Mutating a nanobody against an antibiotic biosynthesis monooxygenase

The target is an antibiotic biosynthesis monooxygenase from Pseudonocardiales.

Target sequence: MLLVCRFSVSPDDVPRFTDRAARALELLAAQPGCRGGEAGRAIEAPEQWVLTVRFDSVDAYRRALGPFPVREHVHPLLAEADTSTESTHETLLSVTPGGSAARHPSLLT

Starting nanobody, numbered sequentially: QLQLVESGGGLVQAGGSMRLSCAASRNISELPVGWHRQAPGKQRELVAKIFGSFTKEADSVKGRFTISRDNTKNTVYLQMNSLKVEDTAVYYCAAYDFLFSVYYWGQGTQVTVSS

Backbone model:
């Protein structure tokens, strides 16, 4: 399961945003079934940011959102994300370095 | 199960004001809530959103519309000032559930701005 959130961040807000993103990523990465995540900035549009987090399953994602520290520090950040695009995705295809593509069944049929 | 009911729409003259209400069937203090609108023949668009103390209004309504909430009443408001004919639309309240990645929609309230 892939969480992909997009943000518009003004240059004056970058220090605050990066501190919030770091905390959110740490809290989520501590949850069972989280496989890590990253925050990045578009190379050609430096006010455009993305936060990505990987989970083993939709159920792992849902369980990760329950603890009070996550509700307190992560949910407010997710609520600020741009709503013009979907943020939650099934993982249907994955590859590790040197491996072959793994296909995953959909739960949306 | 979450039910949202919009109210406060109707006919108003250009330059007038109106307040929309979105009443929720249960506590929504931990959900992002937004007002959306759809004019005839156009796509639905986000007008404003609120979560906790965070608010954001679309550029087309910034300075004229204000979103707010009263968590004791499970209600979200859209205060619309300096209304223009182009603000004529059906206004929908929506809440987003992070856990299930779904929107719960109200049935909408008509706002008509006459010149």

All structures and binding outcomes here are computed, and none were measured.

1. F51M with Y96F. The predicted outcome is a large loss of affinity. In the starting binder, F51 in CDR2 rests against the target's helical H75, P76 and A79, while Y96 in CDR3 only grazes target S87. The variant has no reliable pose, so its contacts are unknown. Losing the ring at 51 seems the likelier cause, but neither mutation is tested alone.

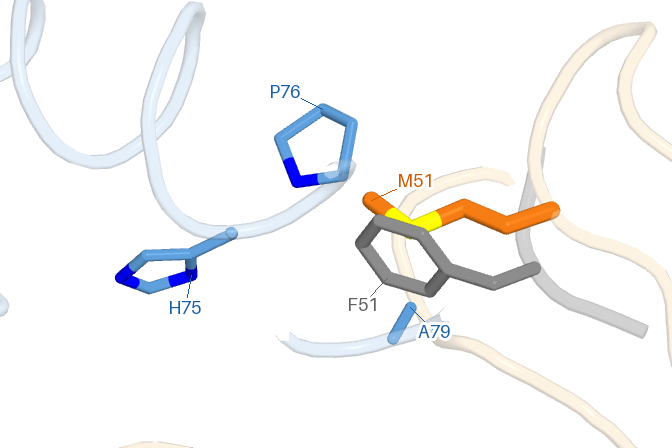
F51M beside target H75, P76 and A79, with the old side chain gray, the new one orange and target residues blue. In every panel, a dashed line is a polar contact in that particular model; the text follows the consensus of the predictions, so the two can differ.

2. Next to the starting design, the F54I and Y103H variant is predicted to bind far worse. F54 in CDR2 originally lies against target E80, and Y103 in CDR3 brushes target T83. This variant cannot be placed with confidence either. Isoleucine may be a poor substitute for a flat ring, though the histidine could also contribute.

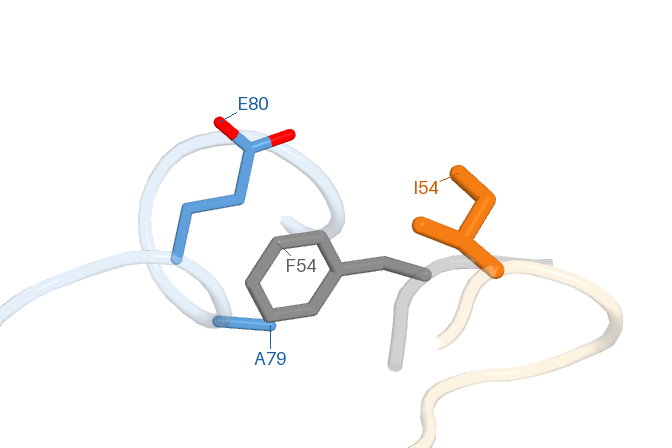
F54I with target A79 and E80.

3. E30D and P32L, both in CDR1, make the binder stickier in the prediction. E30's salt bridge to target R71 goes, and the shorter D30 finds no steady partner. L32 sits against target A79, as the proline did. In CDR3, L99 trades its contacts with target R62 for packing against target H75, and F98 loses a backbone hydrogen bond to target Y61. Leucine may cover the alanine better, but the contacts do not clearly explain the gain. Both mutations are carried forward.

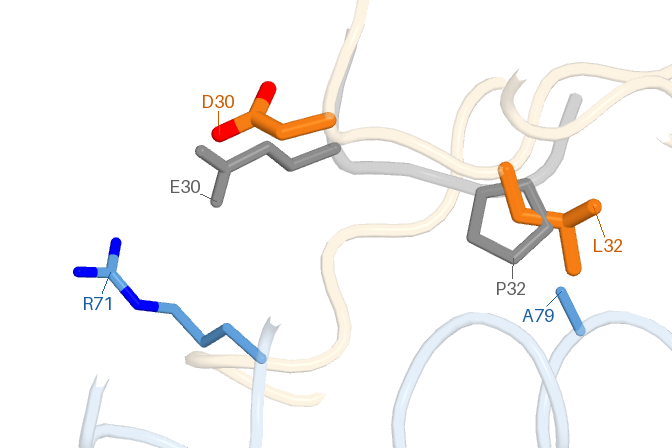
P32L and E30D with target R71 and A79.

4. I'd call K49I with F51Y a loser for predicted binding, relative to the best design so far. K49 in CDR2 hydrogen-bonds to the backbone of target A79 and A81, which an isoleucine side chain cannot do, and I49 hardly reaches the surface. Y51 keeps the ring's packing and adds a hydrogen bond to target H75, while CDR3 gains some contacts and loses another. The lysine's bonds may be worth more than those additions, although the tyrosine could carry its own cost.

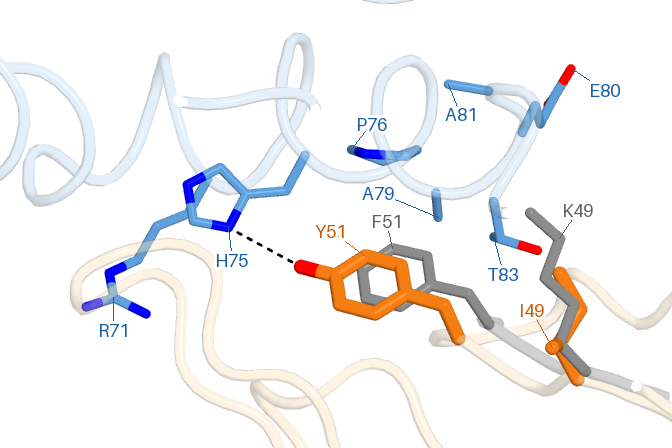
F51Y and K49I with target residues including H75, P76, A79 and A81.

5. The model suggests that E57Y leaves affinity higher than before. This CDR2 position makes no lasting target contact with either side chain. Elsewhere, K49 now leans on target T83, F98 regains its backbone bond to target Y61, and F100 meets target R62, while L99 leaves target H75. I infer an indirect effect, perhaps from loop positioning or the removal of a negative charge. Y57 is kept.

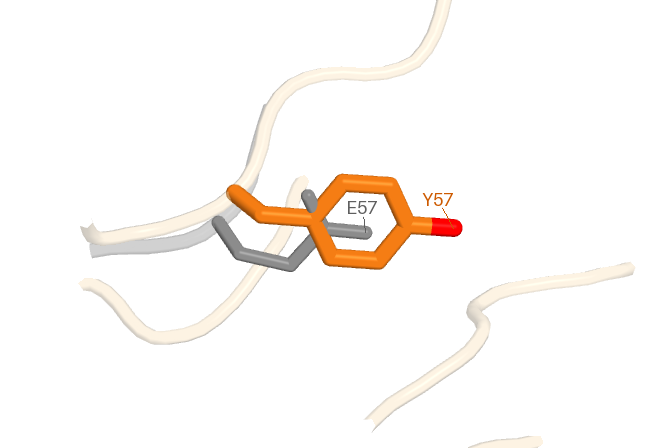
E57Y, with no target residue near enough to be drawn.

6. For L32F, the prediction is a large loss of affinity. The ring reaches target L78 as well as A79, but binder F98 loses target A79 and picks up target L65. K49 also comes off target T83. The bulkier residue probably crowds its neighbors, so an added contact at one position can come at the expense of the rest.

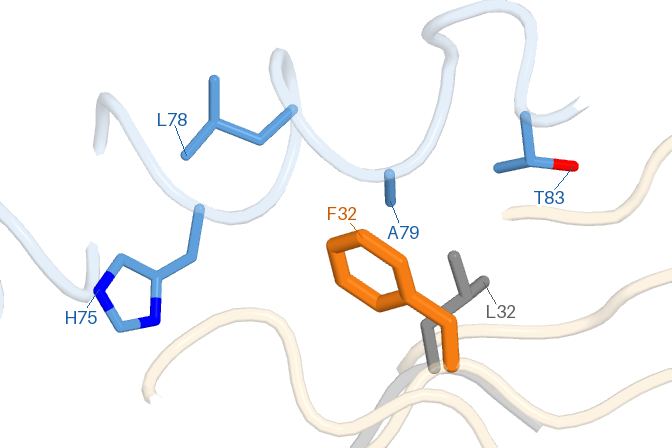
L32F with target H75, L78, A79 and T83.

7. Against the best design so far, the S101T and Y103L variant is expected to bind far worse. S101 both packs against and hydrogen-bonds to target T88, whereas T101 only skims it. L103 gives up the tyrosine's light touch on target T83. L99 and F100 also lose their packing against target L65 and R62, respectively, suggesting that the pair unsettles the CDR3 tip.

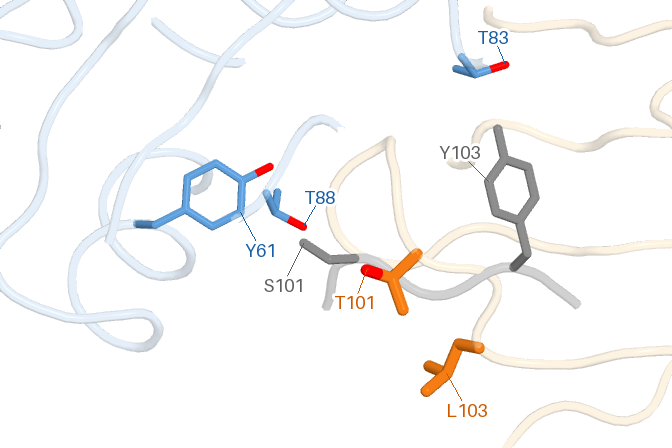
S101T and Y103L with target Y61, T83 and T88.

8. L99I and S101I give the binder a tighter modelled grip. L99 had a backbone bond to target R62 and lay against target L65, while I99 nestles against target R62, L65 and H75. I101 gives up serine's hydrogen bond but covers target Y61 along with T88. F100 switches from packing against target R62 to bonding with it through the backbone. Branched hydrophobic side chains appear to suit this patch, though the credit belongs to the pair. Both are carried forward.

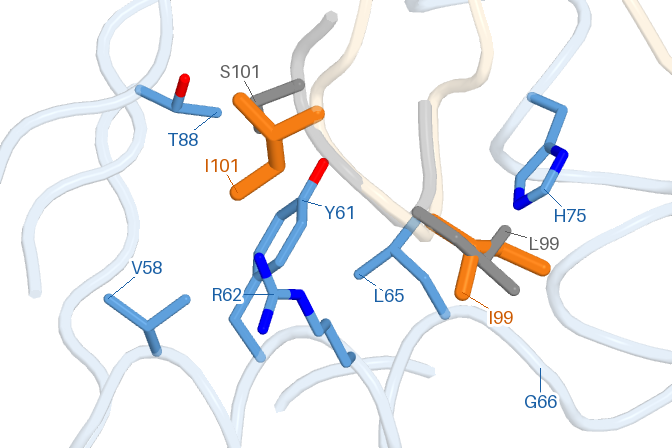
L99I and S101I with target residues including Y61, R62, L65, H75 and T88.

9. I'd call D97N with F100L neutral for predicted binding. Neither D97 nor N97 engages the target steadily, and L100 retains the backbone bond to target R62, which needs no ring. The best design so far stays unchanged.

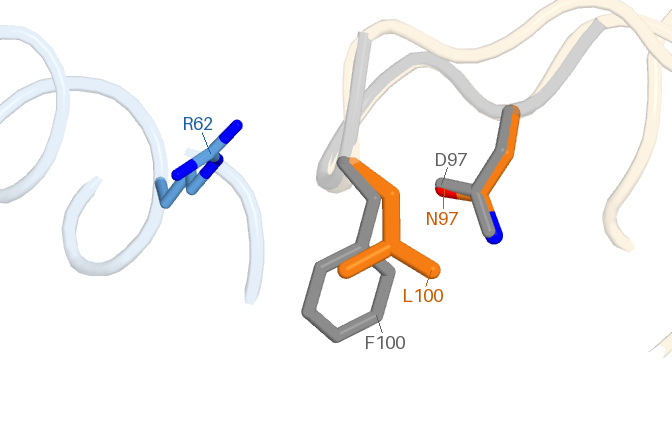
F100L and D97N with target R62.

10. The model puts affinity with F54Y and F100L about where it was. Y54 stays against target E80 but loses the phenylalanine's contact with target A79, and L100 still bonds to target R62. A second kind of aromatic ring seems acceptable at 54. Neither mutation is kept.

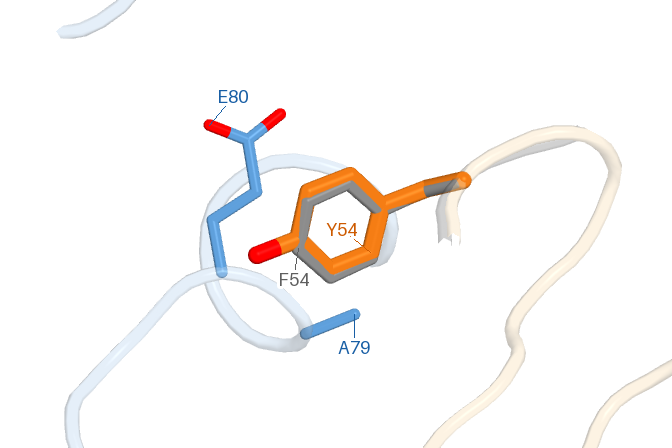
F54Y with target A79 and E80.

11. F100L alone gives essentially no change in predicted affinity. The backbone bond to target R62 survives, supporting the idea that this position now works mainly through its main chain. It also suggests that D97N and F54Y were close to neutral themselves. F100 stays.

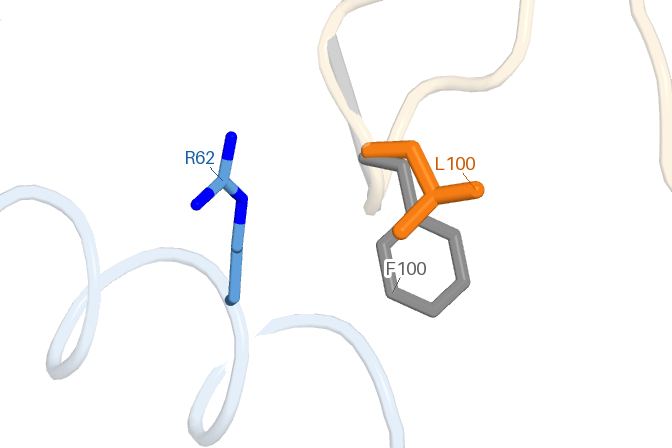
F100L with target R62.

12. Compared with the best design so far, the F51Y and F100P variant is predicted to bind worse. Y51 covers target H75, P76 and A79 as before, P100 keeps the backbone bond to target R62, and I99 adds one. These contacts do not explain the loss. Both variants containing Y51 fall behind, which casts suspicion on the hydroxyl, but proline could also strain CDR3.

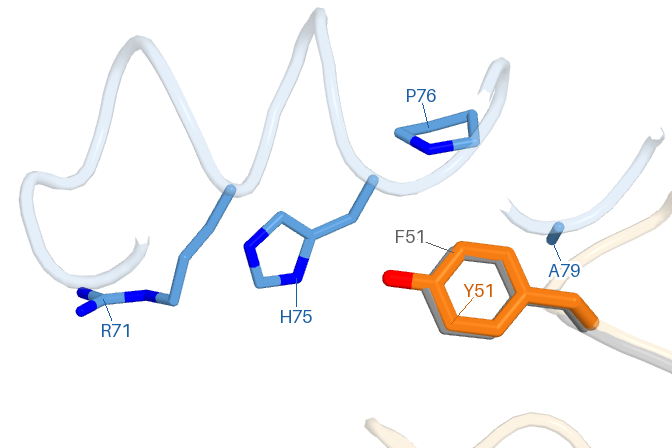
F51Y with target R71, H75, P76 and A79.

13. F98K renders the binder far less sticky in the prediction. F98 lies against target H75, L78 and A79 while its backbone bonds to target Y61. With lysine, no dependable pose emerges. A flexible, charged side chain is probably a poor replacement for a ring on this largely nonpolar patch.

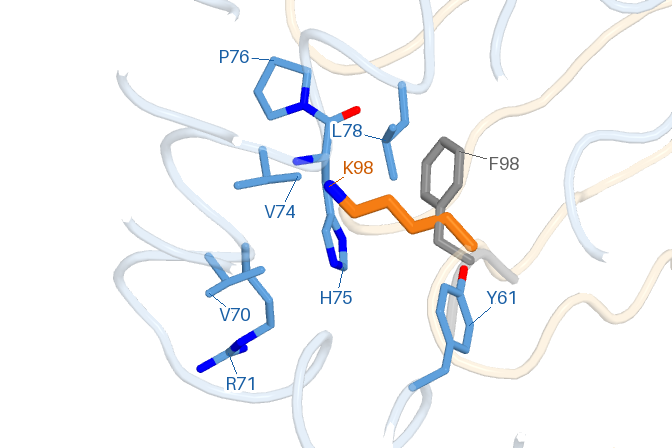
F98K laid onto the earlier design's pose, with target residues including Y61, H75 and L78.

14. I'd count F54L with Y96M as a loss for expected binding. L54 still meets target A79 and E80, while M96 drops the tyrosine's faint contact with target T88. So little changes that the cause is unclear. A flat ring may fit better at 54, or Y96 may help support CDR3.

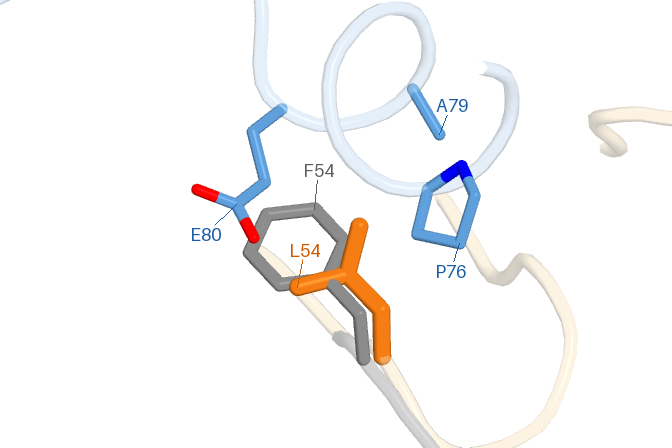
F54L with target P76, A79 and E80.

15. The model suggests that I99W leaves affinity far lower. Tryptophan keeps target R62 and L65 and adds a backbone bond to that arginine, but it touches target G66 in place of H75. F98 also loses target H75, and F100 loses its bond to target R62. The large indole seems to push the loop out of its seat.

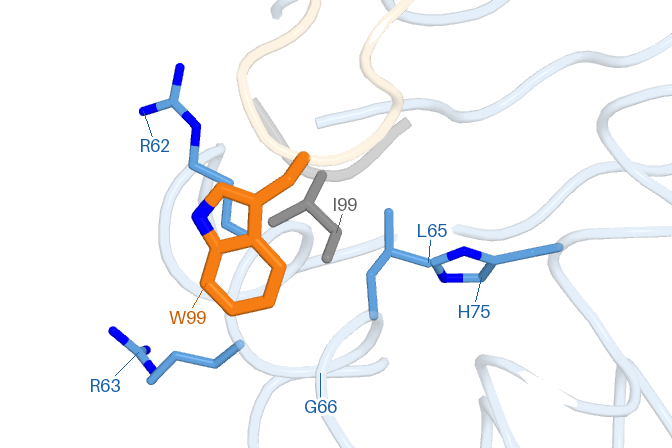
I99W with target R62, R63, L65, G66 and H75.

16. K56Q with F100L. Predicted affinity is about the same. Position 56 in CDR2 has no steady target partner before or after, and L100 preserves the backbone bond to target R62. The lysine's charge appears dispensable, and the variant is set aside.

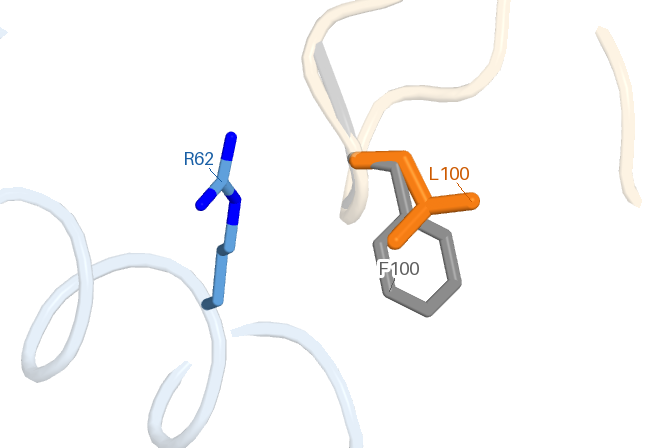
F100L beside target R62.

17. Next to the best design so far, the F98T and I99Q variant has far worse computed binding. T98 merely brushes target H75, leaving the ring's other partners behind. Q99 takes over the backbone bond to target Y61 and stays against target R62, but loses target L65 and H75. F100's bond to target R62 and I101's packing against target T88 also go. Polar side chains apparently cannot replace this hydrophobic pair.

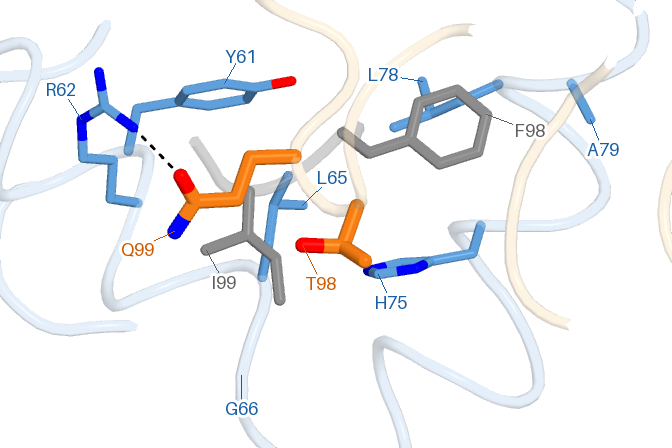
I99Q and F98T with target residues including Y61, R62, L65, H75 and L78.

18. K56G and F100L leave the binder about as sticky as before in the model. G56, like the lysine, holds no target residue, and L100's backbone bond to target R62 persists. Even removing the side chain at 56 seems to matter little. Neither mutation is adopted.

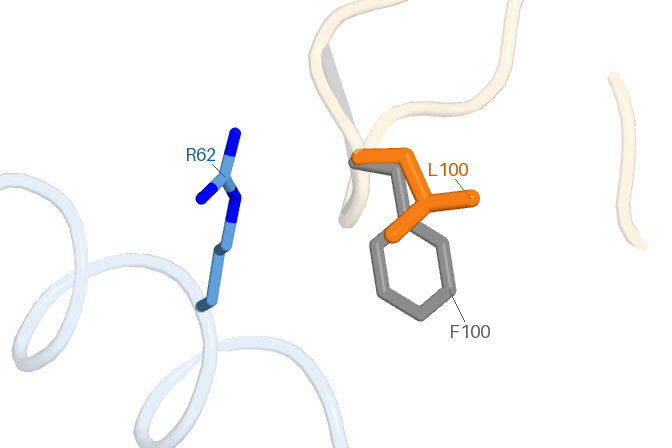
F100L near target R62.

19. I'd call L32T with F54L a heavy loser for predicted binding. T32 scarcely reaches target A79, although L54 retains target A79 and E80. K49, F98 and I99 lose their packing against target T83, H75 and L65, respectively. New contacts from K56 to target E80 and from I99's backbone to target R62 do not compensate. The smaller, polar residue at 32 may loosen the interface, but F54L could share the blame.

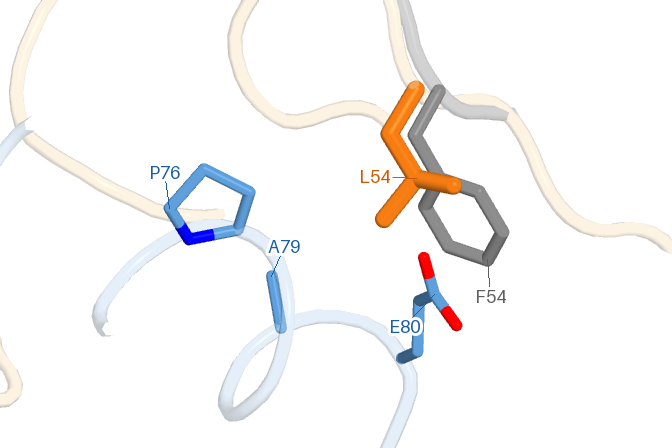
F54L beside target P76, A79 and E80.

The overall best is variant 8, carrying E30D, P32L, E57Y, L99I and S101I. It is predicted to bind far better than the start, with a confidently modelled interface.

Final sequence: QLQLVESGGGLVQAGGSMRLSCAASRNISDLLVGWHRQAPGKQRELVAKIFGSFTKYADSVKGRFTISRDNTKNTVYLQMNSLKVEDTAVYYCAAYDFIFIVYYWGQGTQVTVSS

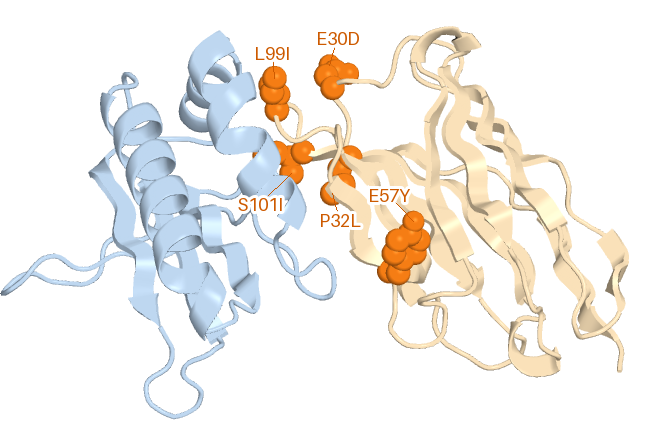
The final complex, with the target pale blue, the binder pale orange and side chains that differ from the start as orange spheres.

For this target, the predictions favor a hydrophobic CDR3 tip: F98 against target H75, L78 and A79, I99 against target R62, L65 and H75, and I101 against target Y61 and T88. Around target A79, they favor a medium-sized leucine at binder position 32. Paired mutations also point, less firmly, to phenylalanine at 51, an aromatic ring at 54, and K49 bonding to the target backbone. Binder Y57 appears to help indirectly, while 56 is permissive and 100 accepts leucine.

The predictions argue against oversized rings at binder positions 32 and 99, a lysine at 98, and polar replacements for the 98 and 99 pair. An extra contact or hydrogen bond is no guarantee of better predicted affinity, especially when neighboring residues lose their packing.